Designing a minibinder for a bacterial folate-pathway enzyme

The target is 2-amino-4-hydroxy-6-hydroxymethyldihydropteridine diphosphokinase from Gammaproteobacteria: MPRVYIGIGSNIDRENSIRGAVRELTAHYGQLTLSPVYESKALGFEGENFYNLVTGFDSAEPIEQITETLSRIESRLGRVRQENRFSARTLDLDLLLYGDLVQHDDKVNLPHPDIRRYAFVLSPLADIAPDLRHPETGLACAKMWQQFEMGKQEMWKTNFDPRT

The starting binder has 77 residues: QDEIYEQTRANKSKLSMVQRRILNHLSAAYLRYEATDDEDEREAARKEMREYLAALKRQGVSPEIRRISRPARAAAR

Predicted starting complex, target first:
């Protein structure tokens, strides 16, 4: 059964968005391994700081089904739910790894390239899977984090617990 | 000029997480633009949409934009 890793991020109503995502993923996939939640400055645009974490779980679901489930959760939690007021949330759920699969085509892009690009992906992944070897670099995630150059990326751990 | 921005059929598997985040914020600004009859709020949302579109262009992403006539607004939705 493949070990699946998902990146979770939000910067608008971020605590509720992430709590909801964890609840929905738990309901669908069962027990989740959760990283610490990190806070980071938005990259590429002006925006509020993000919360990010990584979750891991075992699943035999095909990638297409996992991707569809993630999209459904993003849509459900990002929609305005108030009858007389509009409230927008952001929720980003990204498939990072599906076992040791390497596949880069129009439909699938795994391992996710951003594992090697962004601290807000790699750091929480290394927290929960330090000995996992990235199938393309051949390095353990902890080693990849040791070698990671932050550049202008700004990030720190938080005390936010998404299970509460 | 009221261009209503709509999230396009960009292939999510090819977008970076930063690019997806900018698209999600563009979508959120569009929802705020749609939700209000207050001209100041509409102009603020429109300004945000322009900023997010510029950010996408800096990332090398050109989302499909369809010009859509603005629908008549129902009171307080």
């Amino acid at each position: 059964m493949p070990r699946v890793y998902i990146g979770i991020g939000s910067n608008i109503d971020r605590e509720n968005s992430i709590r909801g995502a964890v609840r929905e993923l738990t309901a669908h996939y069962g027990q989740l391994t959760l990283s610490p939640v990190y806070e980071s400055k938005a990259l590429g645009f002006e925006g509020e700081n993000f919360y990010n974490l990584v979750t891991g779980f075992d699943s035999a679901e095909p990638i297409e089904q996992i991707t569809e489930t993630l999209s459904r959760i993003e849509s459900r939690l990002g929609r305005v739910r108030q009858e007389n007021r509009f409230s927008a949330r952001t929720l980003d759920l990204d498939l990072l790894l599906y076992g040791d699969l390497v596949q880069h085509d129009d439909k699938v892009n795994l391992p996710h390239p951003d594992i090697r690009r962004y601290a807000f992906v790699l750091s929480p992944l290394a927290d929960i899977a330090p000995d996992l070897r990235h199938p393309e670099t051949g390095l353990a995630c902890a080693k990849m984090w040791q070698q990671f150059e932050m550049g202008k990326q700004e990030m720190w751990k938080t005390n936010f617990d998404p299970r509460t | 000029q009221d261009e209503i921005y709509e999230q396009t059929r960009a292939n999510k598997s090819k977008l970076s997480m930063v690019q997806r985040r900018i698209l999600n914020h563009l979508s959120a600004a569009y929802l705020r633009y749609e939700a209000t009859d207050d001209e100041d709020e509409r102009e603020a949302a429109r300004k945000e949409m322009r900023e997010y579109l510029a950010a996408l262009k800096r990332q090398g992403v050109s989302p499909e934009i369809r010009r859509i006539s603005r629908p008549a607004r129902a009171a307080a939705r």

The site on the target combines hydrophobic residues (Leu43, Phe45, Phe50, Tyr118, Phe120, Val121) with acidic ones (Glu74, Asp92, Asp94, Asp106, Asp114). The binder meets it mainly through its second helix and the preceding loop.

Nothing here is measured in a lab: structures and outcomes alike come from computer prediction. All replacements are in the binder, and each mutant is made from and compared with the running best, initially the starting design.

What does Arg20→Glu + Ile22→Met do?

Prediction: It ranks worse, and its placement on the target is uncertain. Binder Arg20 forms salt bridges with target Glu74 and Asp94, so glutamate probably turns attraction into repulsion. Replacing Ile22, which rests against target Phe45, may also contribute.

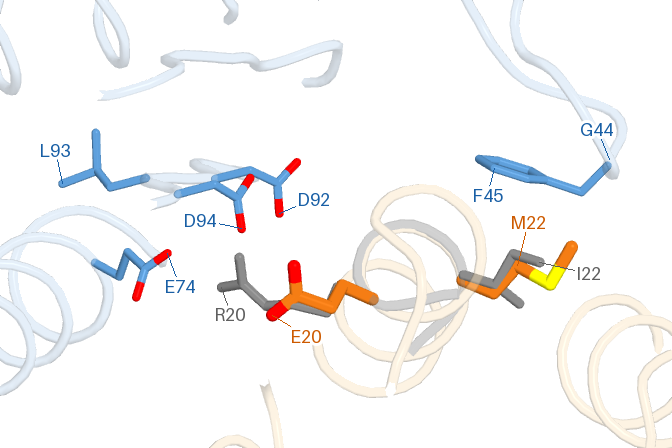
Arg20→Glu + Ile22→Met near target Phe45, Glu74 and Asp94, with old side chains gray, new ones orange and target residues blue. Throughout, dashed lines are the polar contacts of just the one model drawn; a bond that most other predictions lack is treated as absent in the text.

How does Val18→Leu + Arg77→Tyr fare?

Prediction: This is a poorer predicted binder, with no reliable position. Binder Val18 fits against target Leu43 and Tyr118, while binder Arg77 makes no lasting contact. A poor fit of the longer leucine is the likelier cause, though it is not tested alone.

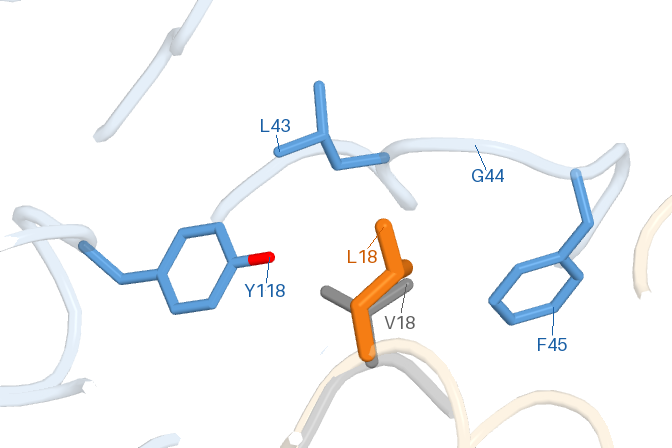
Val18→Leu beside target Leu43, Phe45 and Tyr118.

What about Met17→Ala + His25→Phe + Glu48→Arg + Arg58→Glu?

Prediction: The mutant ranks far worse and cannot be placed with confidence. Binder Met17 nestles among target Asp94, His112, Asp114, Phe120 and Val121, a space alanine probably cannot fill. Phenylalanine also cannot supply the hydrogen bond from binder His25 to target Asn11. The other two positions have little or no target contact.

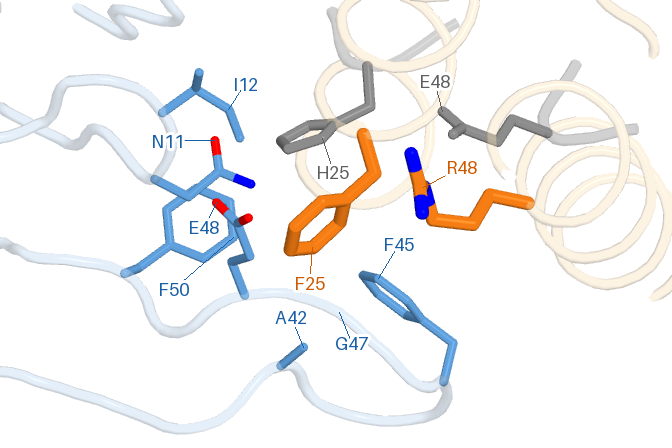
His25→Phe + Glu48→Arg with target Asn11, Phe45 and Phe50.

Where does Arg20→Lys + Ser69→Thr rank?

Prediction: It ranks better and becomes the running best. Lysine stays positive, keeping the salt bridges to target Glu74 and Asp94 and the hydrogen bond to the target's Leu93 backbone. Binder position 69 stays off the interface. Elsewhere, binder Ile22 gains contact with target Gly44, while binder Lys12 loses its bridge to target Glu74. These contacts do not clearly explain the gain.

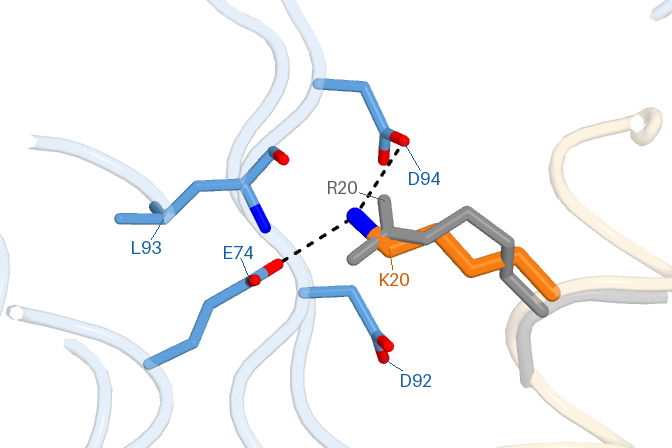
Arg20→Lys among target Glu74, Asp92, Leu93 and Asp94.

What follows from Leu15→Asn + Ala55→Thr?

Prediction: It ranks about level, so the running best stays. Either residue at binder position 15 only grazes target His112. In the third helix, threonine gives up alanine's packing against target Phe45, but binder Arg21 picks up contact with that ring, perhaps compensating.

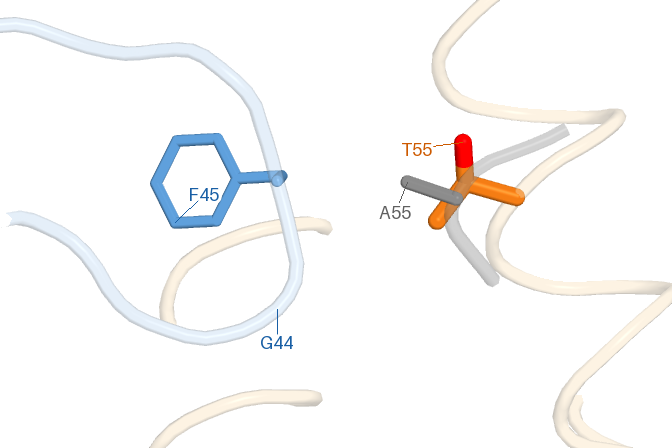
Ala55→Thr next to target Gly44 and Phe45.

How does Asn11→Ser + Lys14→Val + His25→Asp + Arg58→Lys compare?

Prediction: It comes out far behind in the prediction, with no dependable bound structure. Binder His25 lies against target Phe45 and Thr90, where a partly buried negative charge is plausibly costly. Binder Lys14 and Asn11 also hold target Asp106, by a salt bridge and a hydrogen bond to its backbone respectively, so several losses may add up.

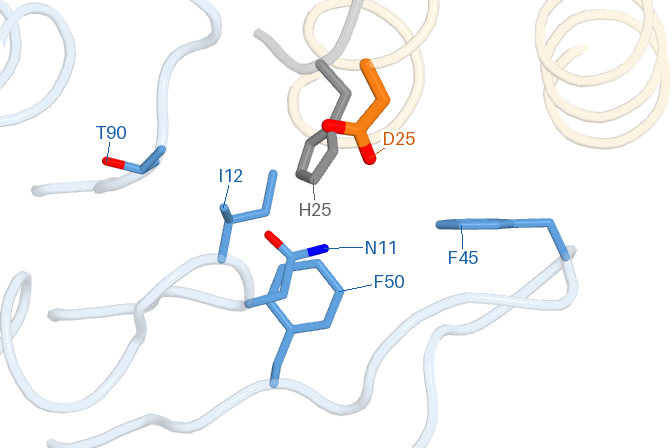
His25→Asp amid target Asn11, Phe45, Phe50 and Thr90.

What happens with Val18→Ile + Arg21→Lys + Ala55→Leu + Gln59→Asn?

Prediction: The design ranks worse. Binder Ile18 adds contact with target Phe120. Binder Lys21 keeps the salt bridge to target Asp92 but lacks arginine's hydrogen bond to target Asn52, and binder positions 52 and 55 no longer pack against target Phe45. The losses may outweigh the added contact.

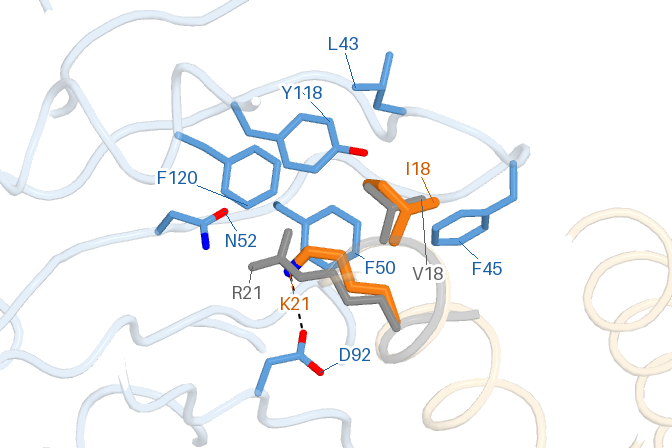
Arg21→Lys + Val18→Ile with target Leu43, Asn52, Asp92 and Phe120.

What is the effect of Ser16→Asp + Met17→Ala?

Prediction: The result is a far poorer predicted binder whose position is unresolved. Shortening Met17 again probably leaves a gap by target Phe120 and Val121. Binder Ser16 lies close to target Asp114, so aspartate there could add repulsion.

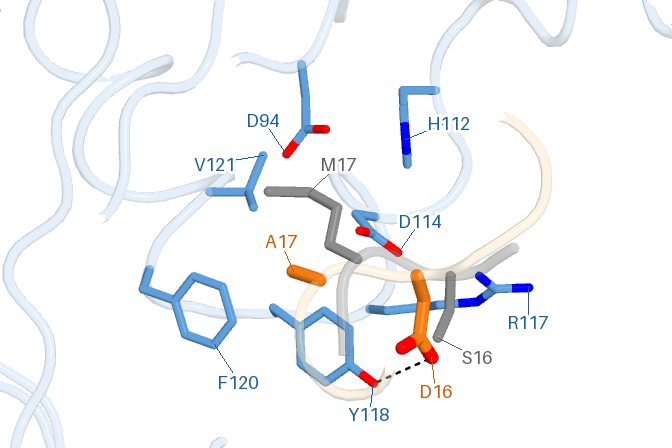
Met17→Ala + Ser16→Asp near target Asp114, Arg117, Phe120 and Val121.

How does Ser13→Pro + Met17→Arg turn out?

Prediction: It ranks far worse, and no trustworthy arrangement emerges. Although acidic target residues border binder Met17, its niche is partly hydrophobic and may not accept a larger, charged group. Proline, lacking an amide hydrogen, could also disturb the backbone hydrogen bond between binder Ser13 and target Asn109.

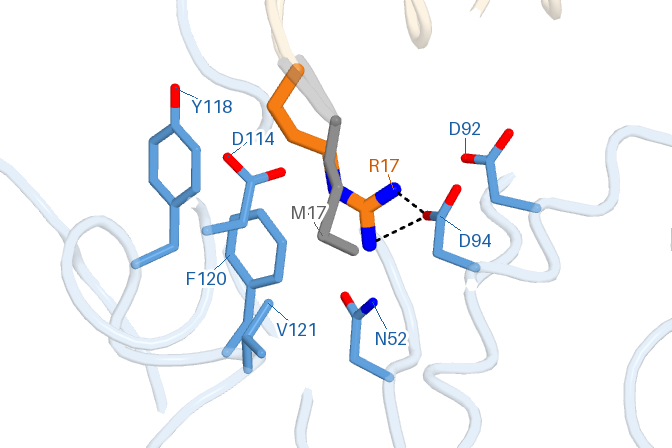
Met17→Arg with target Asp94, Asp114, Tyr118 and Phe120.

And Asn11→Gly + Met17→Arg?

Prediction: This too ranks far worse, without a settled position. Glycine may loosen the binder's first helix and its hold on target Asp106. The shared arginine is the stronger suspect, suggesting that position 17 needs nonpolar character as well as length.

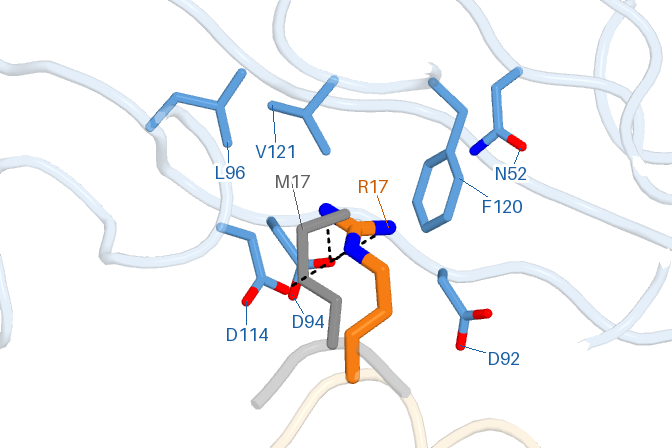
Met17→Arg with target Asp94, Leu96, Phe120 and Val121.

What comes of Ala10→Arg + Ser13→Leu + Ser16→Thr + Lys20→Arg?

Prediction: It comes out ahead in the prediction, and all four replacements carry forward. Binder Leu13 trades serine's hydrogen bond to target Asp106 for packing along target Lys107, Val108 and Asn109, keeping the backbone bond to the last. Binder Thr16, with its extra methyl group, settles against target Arg117 and Tyr118 and hydrogen bonds to the tyrosine. Binder Arg10 makes no lasting contact, and the restored Arg20 bridges only to target Asp94, while binder Lys12 regains target Glu74. A snugger loop plausibly explains the gain, though no replacement is isolated.

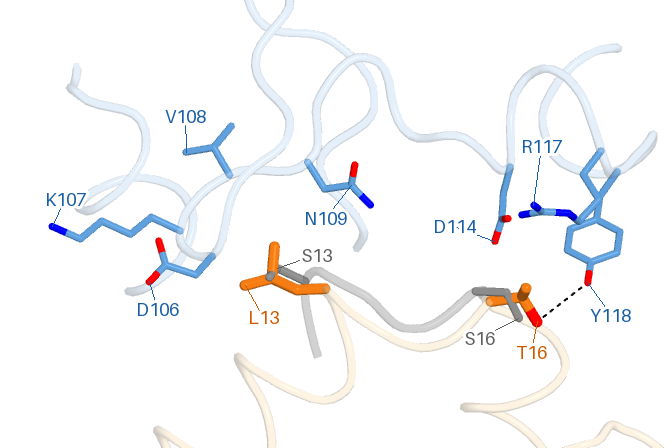
Ser13→Leu + Ser16→Thr along target Lys107, Val108, Asn109, Arg117 and Tyr118.

Where does Lys57→Arg + Val61→Leu land?

Prediction: It is a better predicted binder and the new running best. Neither position holds the target before or after. Binder Arg21 gains packing against target Phe45, while it and binder Asn24 lose their bonds to target Asp92. The contacts offer no clear reason for the improvement.

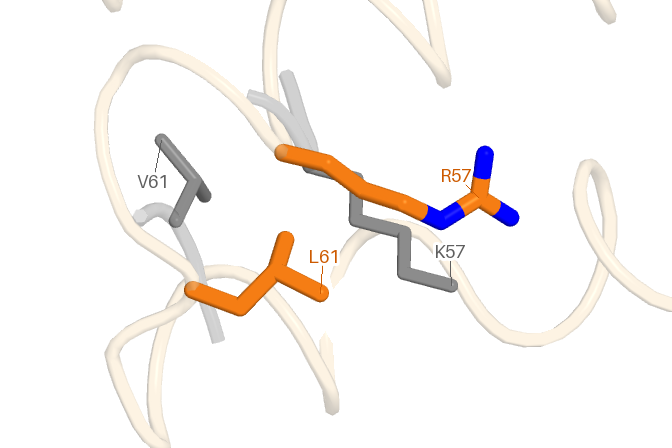
Lys57→Arg + Val61→Leu, with no target residue near enough to draw.

What does Ile4→Val + Arg21→Ile + Ala28→Gly + Arg58→Tyr do?

Prediction: The mutant ranks worse. Binder Ile21 still meets target Phe50 but loses arginine's reach to target Phe45, Phe120 and Asn52, suggesting that a short, nonpolar side chain is insufficient here. The other three positions have only glancing contacts to lose, although glycine may destabilize the second helix.

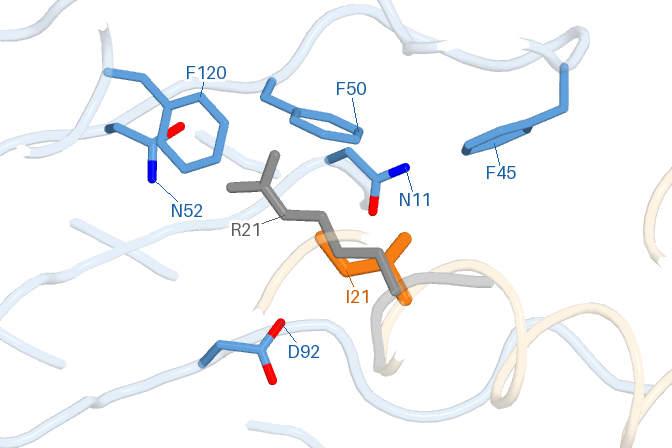
Arg21→Ile among target Phe45, Phe50, Asn52 and Phe120.

How does Lys12→Gln + Leu13→Val fare?

Prediction: It comes out behind in the prediction, and the binder shifts on the target. Neutral glutamine loses lysine's salt bridge to target Glu74 and its hydrogen bond to the target's Leu93 backbone. The shorter valine lets go of target Lys107, Val108 and Asn109. New salt bridges from binder Arg20 and Arg21 apparently do not make up for the loosened loop.

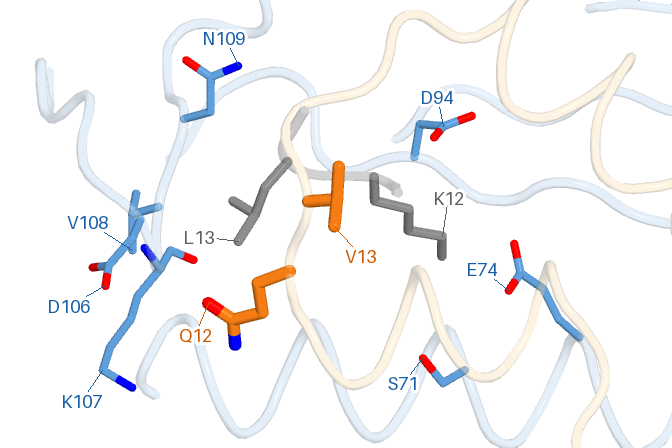
Leu13→Val + Lys12→Gln near target Glu74, Lys107, Val108 and Asn109.

What about Glu3→Pro + Ile65→Leu?

Prediction: This pair ranks better and is kept. Neither position contacts the target steadily, so any benefit is probably indirect, and proline is often tolerated at the start of a helix. Binder Lys12 gains a salt bridge to target Asp94, binder Arg32 bonds to the target's Phe86 backbone, and binder Tyr5 moves from target Ser71 to Arg89. Why these changes follow is unclear.

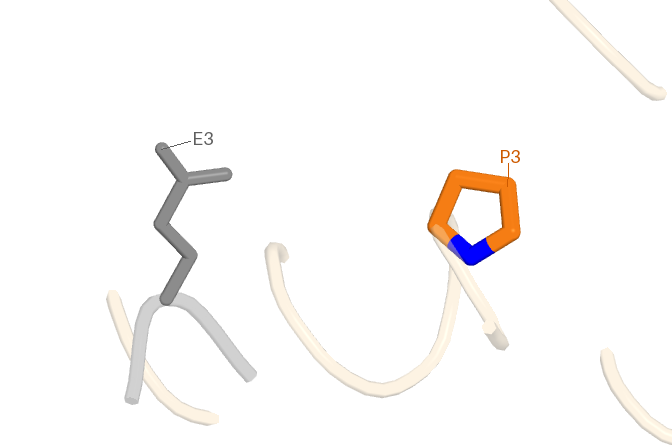
Glu3→Pro, with the old binder laid onto the new pose and no target residue close enough to show.

How does Thr16→Tyr + Val18→Ile + Arg21→Val + Asn24→Met compare?

Prediction: It is a far poorer predicted binder and cannot be positioned reliably. All four replaced residues touch the target. Valine probably cannot span the target's Phe45, Phe50 and Phe120 as arginine does, and its side chain cannot bond to target Asn52. Tyrosine may also crowd target Arg117 and Tyr118.

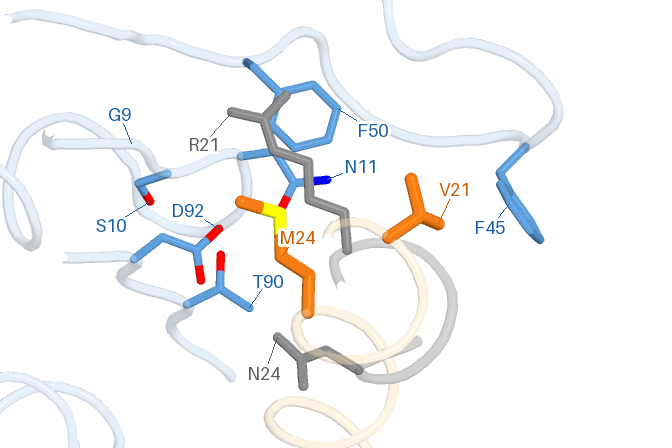
Arg21→Val + Asn24→Met near target Phe45, Phe50, Thr90 and Asp92.

What happens with Gln1→Met + Thr16→Asp + Met17→Arg + Val18→Leu?

Prediction: The design ranks far worse, its placement uncertain. Binder residues 16 to 18 together cover target Tyr118, Phe120 and Val121, and adding two charges and a longer side chain probably disrupts that fit. Binder Gln1 has no stable contact to lose.

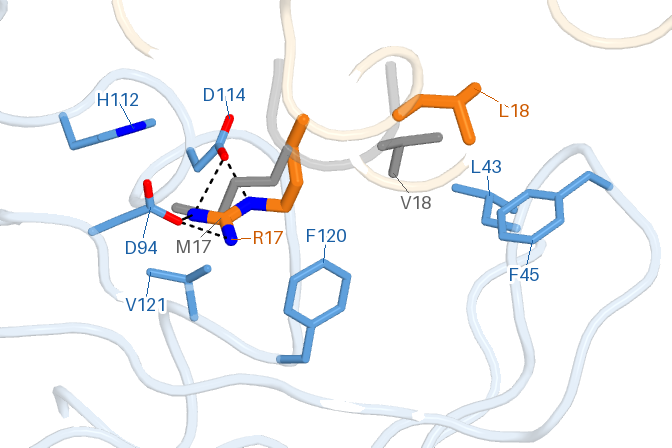
Met17→Arg + Val18→Leu with target Leu43, His112, Phe120 and Val121.

Where does Tyr5→Lys + Ile22→Val + Leu31→Lys + Ala55→Gln rank?

Prediction: It ranks worse. Binder Gln55 adds a hydrogen bond to the backbone of target Phe45, and binder Val22 still touches that residue. However, the lysines lose the packing of binder Tyr5 against target Arg89 and of binder Leu31 against target Phe86, which may cost more than the new bond returns.

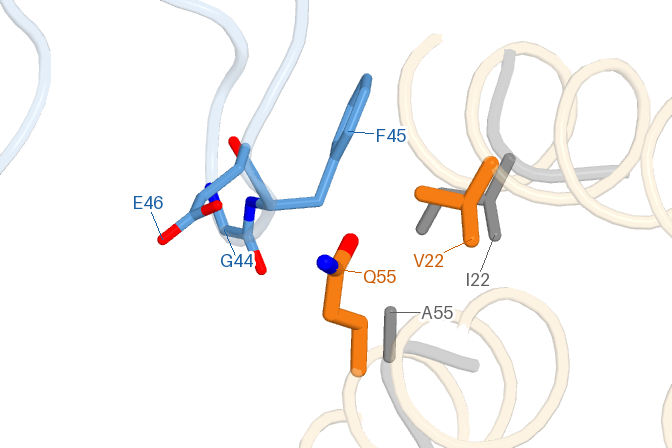
Ala55→Gln + Ile22→Val beside target Gly44, Phe45 and Glu46.

The overall best design ranks far better than the start, and its interface is predicted with confidence. It carries Glu3→Pro + Ala10→Arg + Ser13→Leu + Ser16→Thr + Lys57→Arg + Val61→Leu + Ile65→Leu + Ser69→Thr, with position 20 back at arginine.

Its sequence is: QDPIYEQTRRNKLKLTMVQRRILNHLSAAYLRYEATDDEDEREAARKEMREYLAALRRQGLSPELRRITRPARAAAR

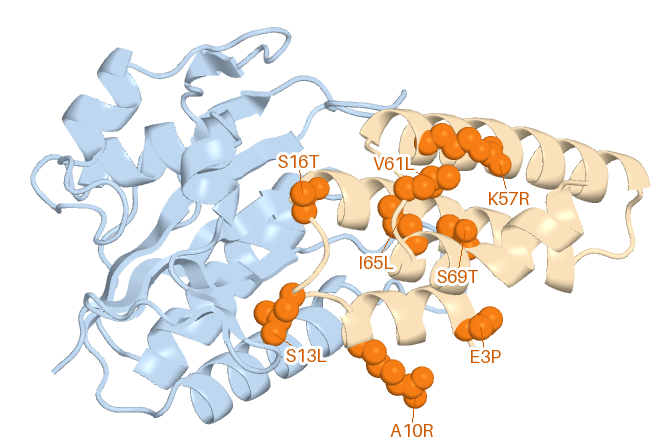
The whole final complex, with the target pale blue, the binder pale orange and side chains that differ from the start as orange spheres.

What does this target want from a binder? Because replacements always come in groups, each preference is an inference. At the center, the predictions favor a flexible, nonpolar Met17 against target Phe120 and Val121, with a compact Val18 beside it. They favor a long Arg21 that lies along the target's aromatic rings and bonds to its Asn52, and they keep binder Ile22 and His25 against target Phe45.

Around that center, they favor positive charge facing the target's Glu74, Asp92 and Asp94: lysine at binder position 12, and arginine or lysine at 20. In the binder's loop, Leu13 supplies hydrophobic reach, and Thr16 both packing and a hydrogen bond. At the edges, binder Tyr5 covers target Arg89, while binder Leu31, Arg32 and Ala35 gather around target Phe86.

The predictions disfavor designs that shrink or charge binder position 17, enlarge 18, shorten 21, remove the charge at 12, put acidic residues at 16, 20 or 25, or exchange the packing side chains at 5 and 31 for lysine.